# A nanobody against the strands and loop of RusA

The starting design was a nanobody (VHH) modelled against RusA, a prophage-encoded Holliday junction resolvase from Deinococcus.

Target sequence: MNPITLTLKGRPRSTKNSRKIIRVNGKPRSVMSDSAAAWITSARASLKKQWKGRPLQHAIHLHVHAVFCDRHSLPDPDNCMNAVLDALKSIVLRDDNLTWVPSFAFSHEVTPGAKECLVLTLSEAV

Starting nanobody: EVQLVESGGGLVQAGGSLRLSCVASGITFSNSAMAWYRQPPGNERDWVATIVASYPNYADSVKGRFTVSRDNAKNTLYLQMNSLEPEDTATYYCWDTFASIWGQGTLVTVSS

In silico complex, binder last:
């Protein structure tokens, strides 16, 4: 396949670092925070505008390049990747496991004045 | 109303050049990530180029031939296409990440 590039606005919110503990029937449970859920919802809406048709029917390599406007509270790479994979699942990807995403990479830049975004590049798995 | 309008498409012979424009109205896209895509006849939309805060990035098939740029004062994104090939024939669309919208497209036809 030719590489496919998709773009998402904003700073990704990690589901792992943004989880909150609530109690269900007196037992603690970890759930996604409101801010992480909001980013995922917005990202999925944008992806539905960018992606037409069914999820990819073959394995891909995912590269995520994140653009931040300053160095304050930069997220960990794995937290960004988890949020992106959650957003892509069932829209662009059939699933986010090693069968469908056998490899991925993360890079970032800090550019003052930039509108924060992610540039996603999906290419054929090697 | 928020719109992206592409223009500058047309018929050109192989080896020729065209410059596409994408003008935004109802929004400002200064410093937004912007992209050009193309849809060849009967095919899916393919990524062409993205311009992001620090630098542009290009699909391998257009590197060295195409240049993306923008003029924030005019709310306009450009695609300079040189050394055009018949395989570049497509409808070209612009995408604005911040507003999450597509333009209507401009047709480029490259004859051999």
């Amino acid at each position: 396949m030719n590489p496919i590039t998709l773009t998402l606005k904003g700073r990704p919110r990690s589901t792992k670092n943004s989880r909150k503990i609530i109690r269900v029937n007196g037992k603690p449970r970890s759930v996604m925070s409101d801010s992480a859920a909001a980013w995922i919802t917005s990202a999925r809406a944008s992806l539905k505008k960018q992606w037409k048709g069914r999820p990819l029917q073959h394995a891909i390599h995912l590269h995520v390049h994140a653009v931040f406007c300053d160095r304050h509270s930069l997220p960990d790479p794995d937290n960004c990747m988890n949020a992106v994979l959650d957003a892509l699942k069932s829209i662009v990807l059939r699933d986010d496991n090693l069968t469908w995403v056998p490899s991925f990479a993360f890079s970032h830049e800090v550019t003052p004045g930039a509108k924060e975004c992610l540039v996603l590049t999906l290419s054929e798995a090697v | 109303e928020v719109q992206l309008v592409e223009s500058g498409g047309g018929l050109v012979q192989a080896g020729g050049s065209l410059r596409l424009s994408c003008v935004a109205s109802g929004i400002t896209f200064s410093n937004s990530a912007m992209a050009w895509y193309r849809q060849p006849p009967g095919n899916e939309r393919d990524w062409v180029a993205t311009i992001v805060a620090s630098y542009p990035n290009y699909a391998d098939s257009v590197k060295g031939r195409f240049t993306v740029s923008r003029d924030n004062a005019k709310n306009t994104l450009y695609l300079q296409m040189n050394s055009l090939e018949p395989e570049d024939t497509a409808t070209y669309y612009c995408w604005d990440t911040f507003a999450s919208i597509w333009g209507q497209g401009t047709l480029v036809t490259v004859s051999s």

Residues are numbered sequentially along each chain, not by an antibody scheme. All structures and effects were computed, with each effect judged by comparing predicted interfaces, and nothing was measured.

The nanobody's CDR1 hydrogen-bonded to target loop residues G113 and K115. CDR2 lay against target strand residues V67, E109, T111 and V119, while CDR3 met T7, L8, K9 and the region around K49. Framework residues Y37 and W47 reached target T5. Each step mutated the reference, the best design up to that point. All mutations were in the binder.

## The three CDRs along the target surface

Step 1 combined S30E and T97F. S30 had grazed target K115, while T97 hydrogen-bonded to target T7 and rested against T7, L8 and K9. Predicted affinity fell sharply. The variant had no reliable placement, and neither mutation could be blamed individually.

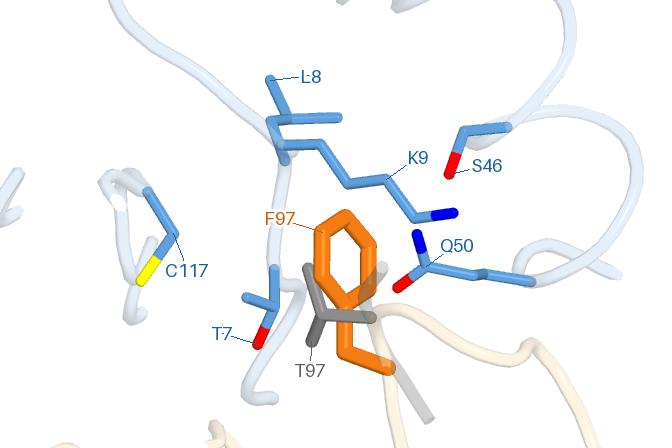
T97F, with the old side chain in gray, the new one in orange and target residues, including T7, L8 and K9, in blue. Here and below, any dashes link polar atoms that lie close in one sampled model; only those that persist from model to model count as bonds in the text.

Step 2 made N31Y and M34L. N31 had hydrogen-bonded to the target backbone at G113 and K115, and M34 had no stable contact. The modelled interaction got weaker. The binding position became uncertain, leaving the cause open.

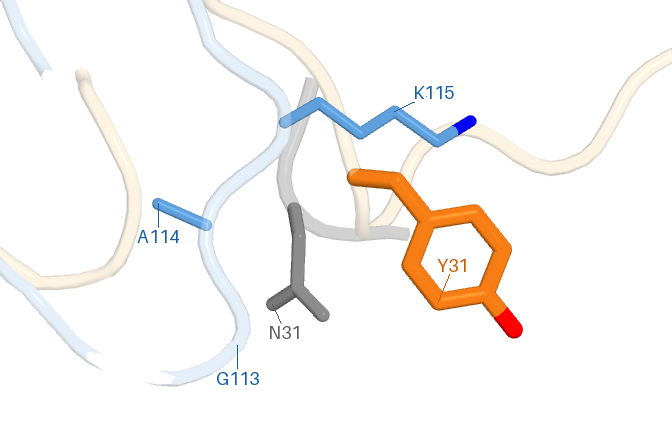
N31Y overlaid on the reference pose, near target G113, A114 and K115.

In step 3, Y55F changed a residue that brushed target E109, and S100G changed one that hydrogen-bonded to target S46 and K49. Predicted affinity decreased. No dependable pose emerged, though losing either hydroxyl or loosening CDR3 with glycine might have contributed.

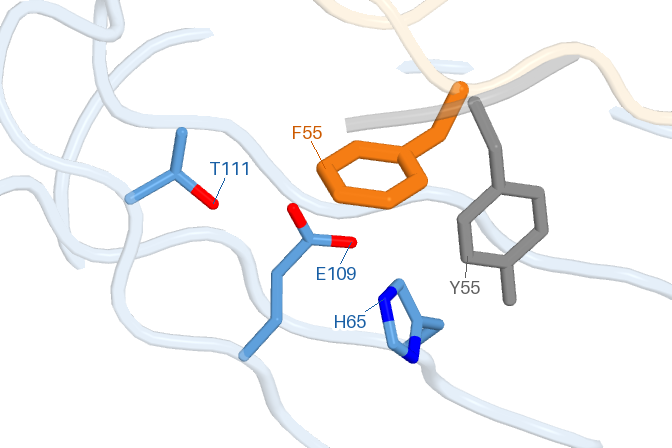
Y55F overlaid on the reference pose, near target H65, E109 and T111.

Step 4 introduced A33E, at the fringe of target C117, and A53Y, against target T111. The pair was expected to hurt badly. Its placement was unresolved, but a charge near a largely nonpolar patch or a bulky ring may have fitted poorly.

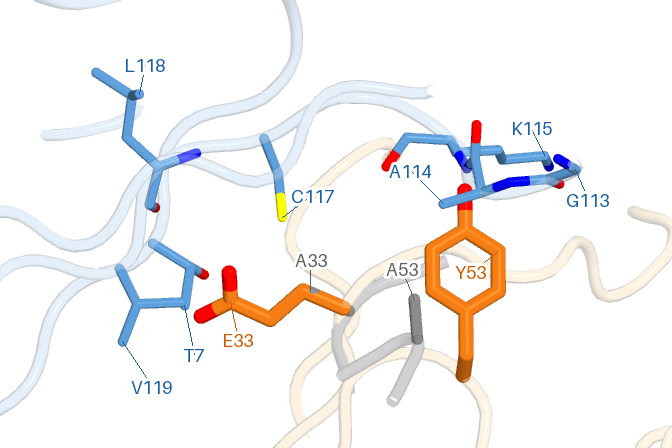
A53Y and A33E overlaid on the reference pose, with target T7, K115, C117 and V119.

Step 5 tried S30T beside target K115 and T97N against target T7, L8 and K9. A large fall in predicted affinity followed. With no trustworthy pose, contacts offered no explanation, and the starting design remained the reference.

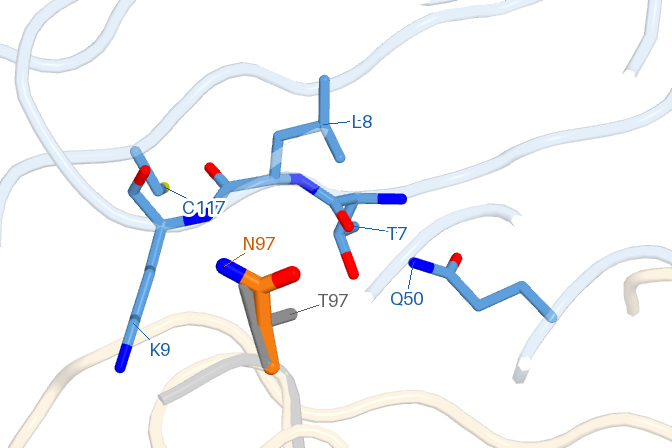
T97N overlaid on the reference pose, near target T7, L8 and K9.

Step 6 paired P56T, at a position without lasting target contact, with T97F, again replacing the threonine bonded to target T7. Predicted affinity rose, and this became the reference. F97 lay against T7, L8 and K9 without the hydrogen bond, while T56 stayed out of contact. The pose shifted, bringing binder Y55 onto target H63, H65 and V119. Binder Y37 lost its bond to T5, and W95 lost its bond to T7 and its contact with K49. Broader aromatic packing may have outweighed those losses, but given step 1, the effect of T97F seemed to depend on its companion.

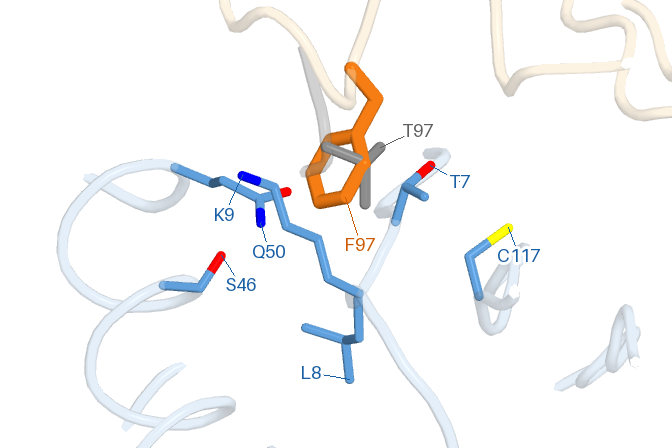
T97F beside target T7, L8 and K9.

## The strand face around target T7, V119 and E109

Step 7 made A33L alone, where alanine had only skimmed target T7 and C117. The modelled interaction got stronger, and the mutation was kept. Leucine settled against T7 and V119, although binder V52 lost contact with V119. The longer nonpolar side chain probably filled space that alanine had left empty.

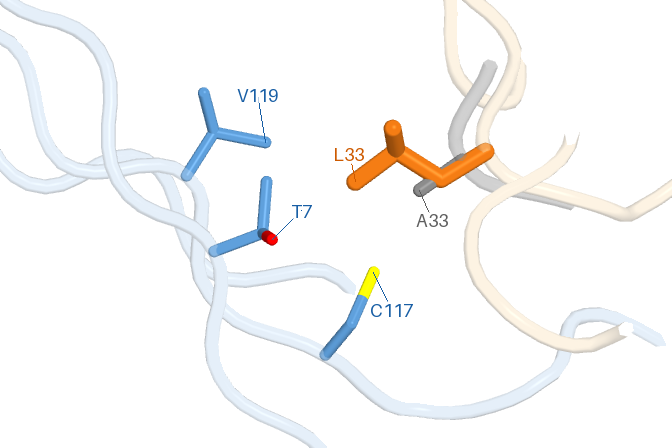
A33L among target T7, C117 and V119.

Step 8 applied A53L to the alanine resting on target T111. Predicted affinity was essentially unchanged, so the reference kept alanine. Leucine reached V67 and E109 as well as T111, suggesting there was room for it but little to gain.

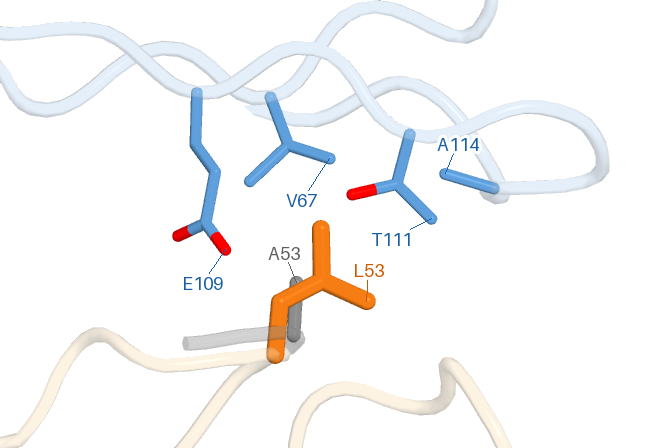
A53L near target V67, E109 and T111.

Step 9 joined L33F with T50K. L33 had sat against target T7 and V119, and binder T50 lightly touched target T5 and V119. Predicted affinity dropped steeply. The pose was uncertain, though crowding around V119 or a partly buried lysine charge could have been responsible.

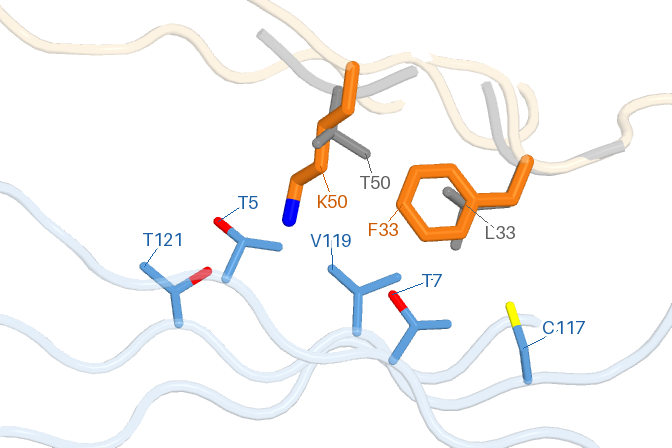
L33F and T50K near target T5, T7 and V119.

Step 10 tested F97H on the ring covering target T7, L8 and K9. This was expected to hurt. Histidine hydrogen-bonded to T7 and still touched T7 and K9, but no longer L8. The polar bond apparently did not make up for the loss of the larger, more hydrophobic ring.

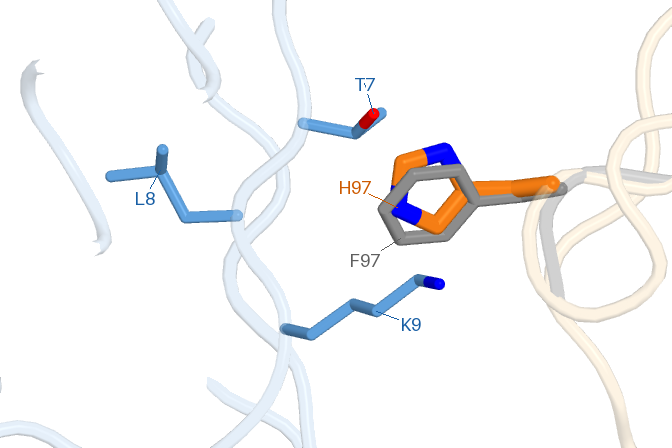
F97H beside target T7, L8 and K9.

Step 11 made L33Q and F98L. L33 had contacted target T7 and V119, while F98 leaned on target K9, K115 and C117. The modelled interaction got much weaker. No convincing pose remained, and both mutations plausibly reduced nonpolar coverage.

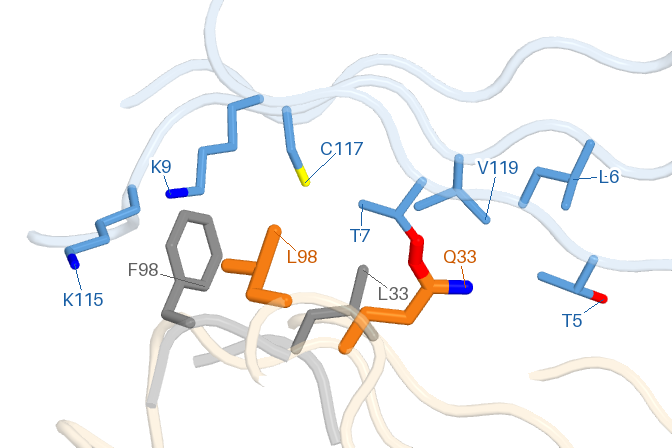
L33Q and F98L near target T7, K9, K115, C117 and V119.

Step 12 brought in Y55E and N57P. Y55 had covered target H63, H65 and V119, with a backbone hydrogen bond to E109, and N57 had hydrogen-bonded to target T121. Predicted affinity decreased greatly. The binder could not be placed with confidence. Glutamate may have been repelled by E109, and proline could not supply asparagine's side-chain bond.

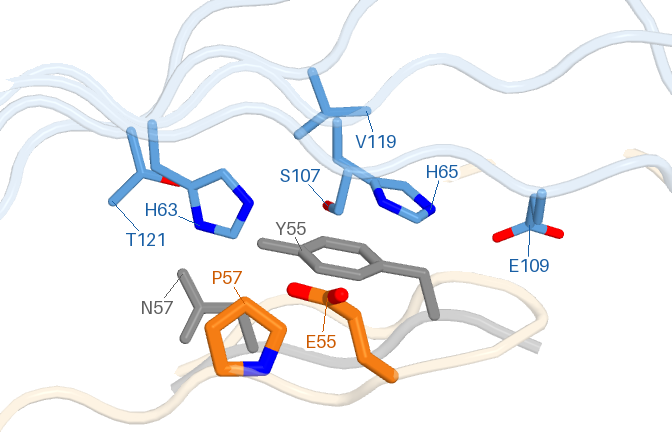
Y55E and N57P near target H63, H65, E109 and T121.

Step 13 coupled Y55E with F97L, replacing the rings against target H63, H65 and V119 and against target T7, L8 and K9. Again the predicted loss of affinity was large, and the pose was unclear. Y55E was common to this step and the previous one, which made it suspect without isolating it.

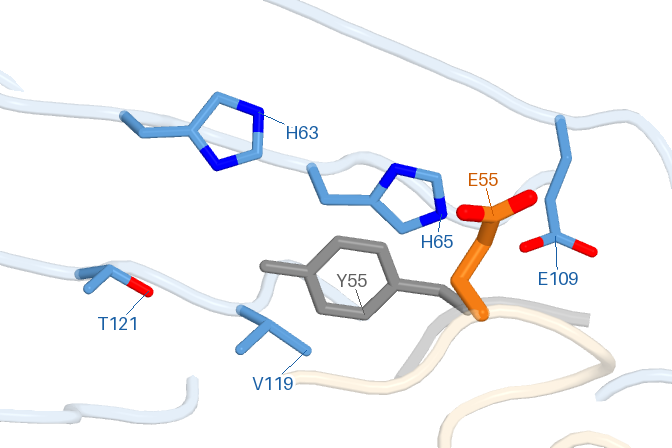
Y55E overlaid on the reference pose, near target H63, H65, E109 and V119.

Step 14 examined L33F alone, in place of the leucine against target T7 and V119. Predicted affinity fell markedly. Yet phenylalanine touched T7, C117 and V119, and binder N31 gained a hydrogen bond to the backbone of target P112. The contacts did not explain the loss, though a rigid ring may have been too bulky here.

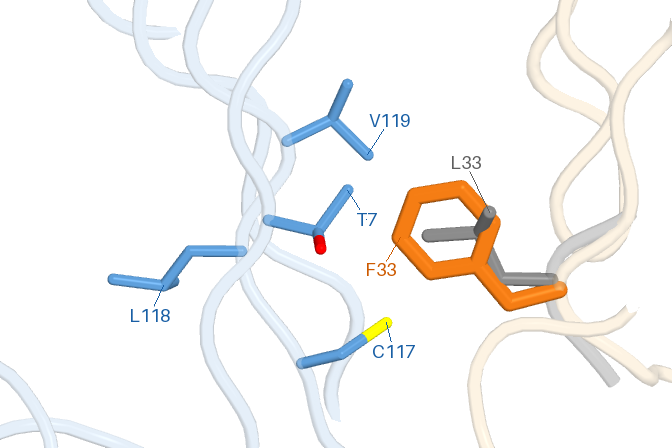
L33F among target T7, C117 and V119.

## The target loop at K115 and its neighbouring strands

Step 15 combined N31Y and S32D. N31 had hydrogen-bonded to the backbone of target G113 and touched A114, while S32 had no persistent contact. Predicted affinity increased, giving a new reference. Y31 lay against T111 and A114, and D32 formed a salt bridge with K115. Binder L33 also gained contact with target C117, and binder T50 with V119. Charge pairing and added packing probably helped, but N31Y had been part of a weaker prediction in step 2, and neither mutation was tested alone.

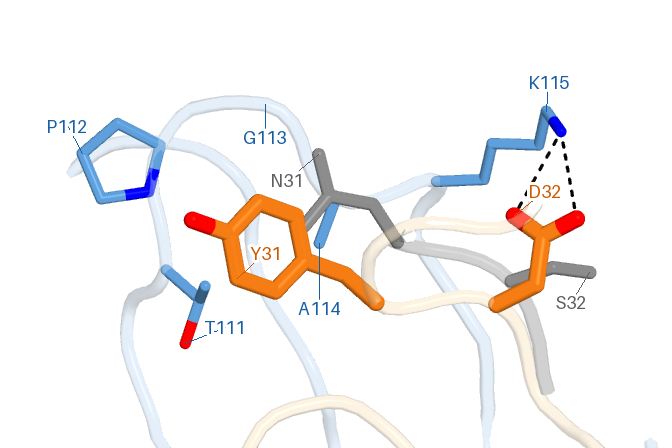
N31Y and S32D beside target T111, A114 and K115.

Step 16 made T50Q, against target V119, and F97L, against target T7, L8 and K9. These were expected to hurt substantially. Binder Q50 still reached V119, but L97 missed L8. Binder L33 lost V119 and W95 lost T7, although Y31 gained G113. Packing across the strands seemed to have loosened, through either mutation or both.

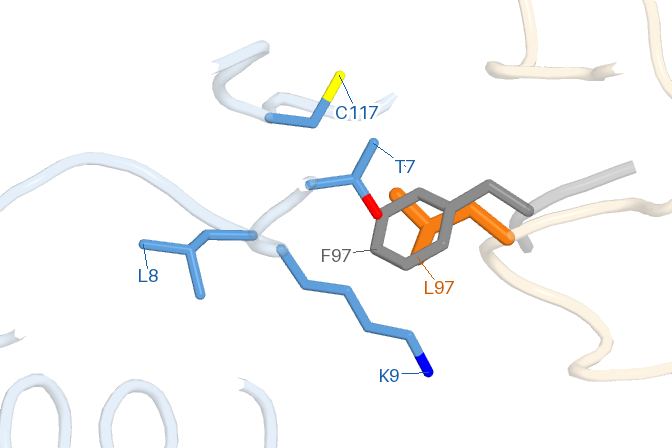
F97L near target T7, L8, K9 and C117.

Step 17 paired Y31F with L33M. Y31 had rested on target T111 and A114, and L33 on target T7, C117 and V119. The modelled interaction got far weaker. F31 retained the tyrosine's contacts, whereas M33 lost C117, and binder T50 and W95 lost V119 and T7 respectively. Methionine may have matched the site's shape less well, but the missing tyrosine hydroxyl could also have mattered.

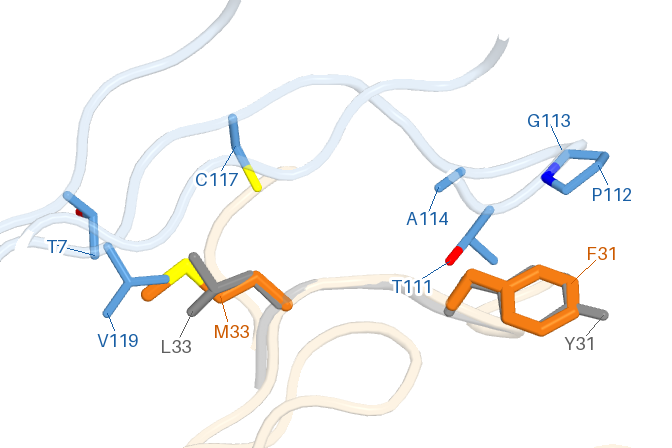
Y31F and L33M near target T7, T111, A114, C117 and V119.

Step 18 introduced S30E and A99S, at positions lacking consistent target contact. Predicted affinity held about level, and the reference was retained. Neither new residue engaged the target, which probably explained the indifference, though binder Y31 gained contact with G113. S30E was therefore tolerated in this setting, whatever its role in step 1.

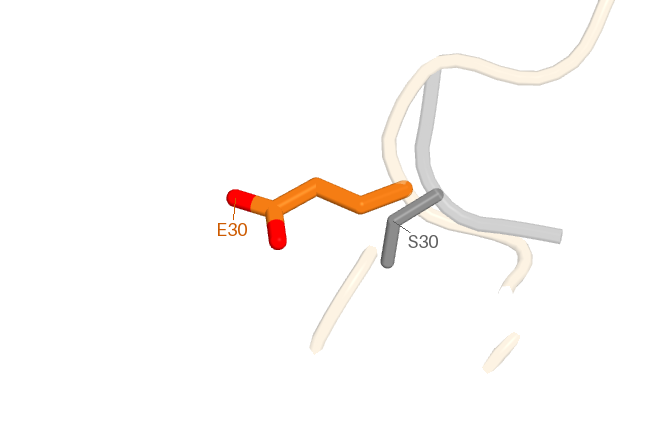
S30E, with no target residue close enough to be drawn.

## The whole interface

The best design was the reference from step 15, carrying N31Y, S32D, A33L, P56T and T97F. Its interface was confidently modelled, and its predicted affinity was far above that of the starting design.

Final nanobody: EVQLVESGGGLVQAGGSLRLSCVASGITFSYDLMAWYRQPPGNERDWVATIVASYTNYADSVKGRFTVSRDNAKNTLYLQMNSLEPEDTATYYCWDFFASIWGQGTLVTVSS

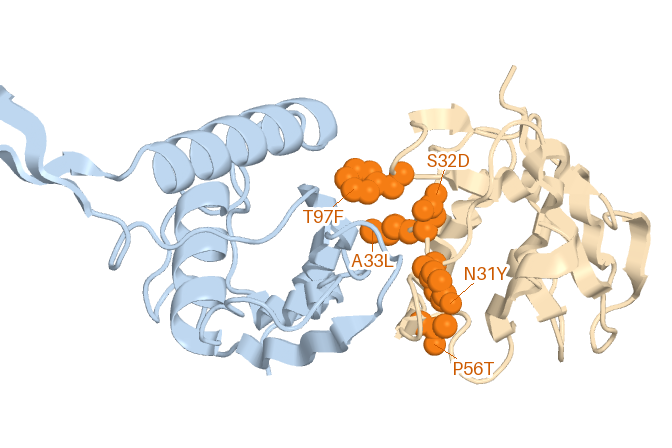
The final complex, with the target in pale blue, the binder in pale orange and side chains that differ from the start as orange spheres.

The predictions favored close nonpolar packing across the target's strands. The clearest case was leucine at binder position 33, against target T7, C117 and V119, where it outperformed both alanine and phenylalanine. At binder position 97, phenylalanine covered target T7, L8 and K9 and was preferred to histidine. The best design also had F98 against target K9, K115 and C117, and Y55 over target H63, H65 and V119, although neither ring was tested in isolation.

Around this core, the predictions favored binder Y31 and D32 together, giving an aromatic ring against target T111 and A114 and a negative charge for K115. Binder S54 and N57 supplied hydrogen bonds to target E109 and T121, while position 53 accepted alanine or leucine.

The clearest things to avoid were phenylalanine at binder position 33 and histidine at 97. Paired mutations gave less certain warnings against polar residues or methionine at 33, lysine or glutamine at 50, glutamate at 55, and leucine at 97 or 98. Extra contacts alone did not ensure higher predicted affinity, so the fit of each side chain appeared to matter more than its reach.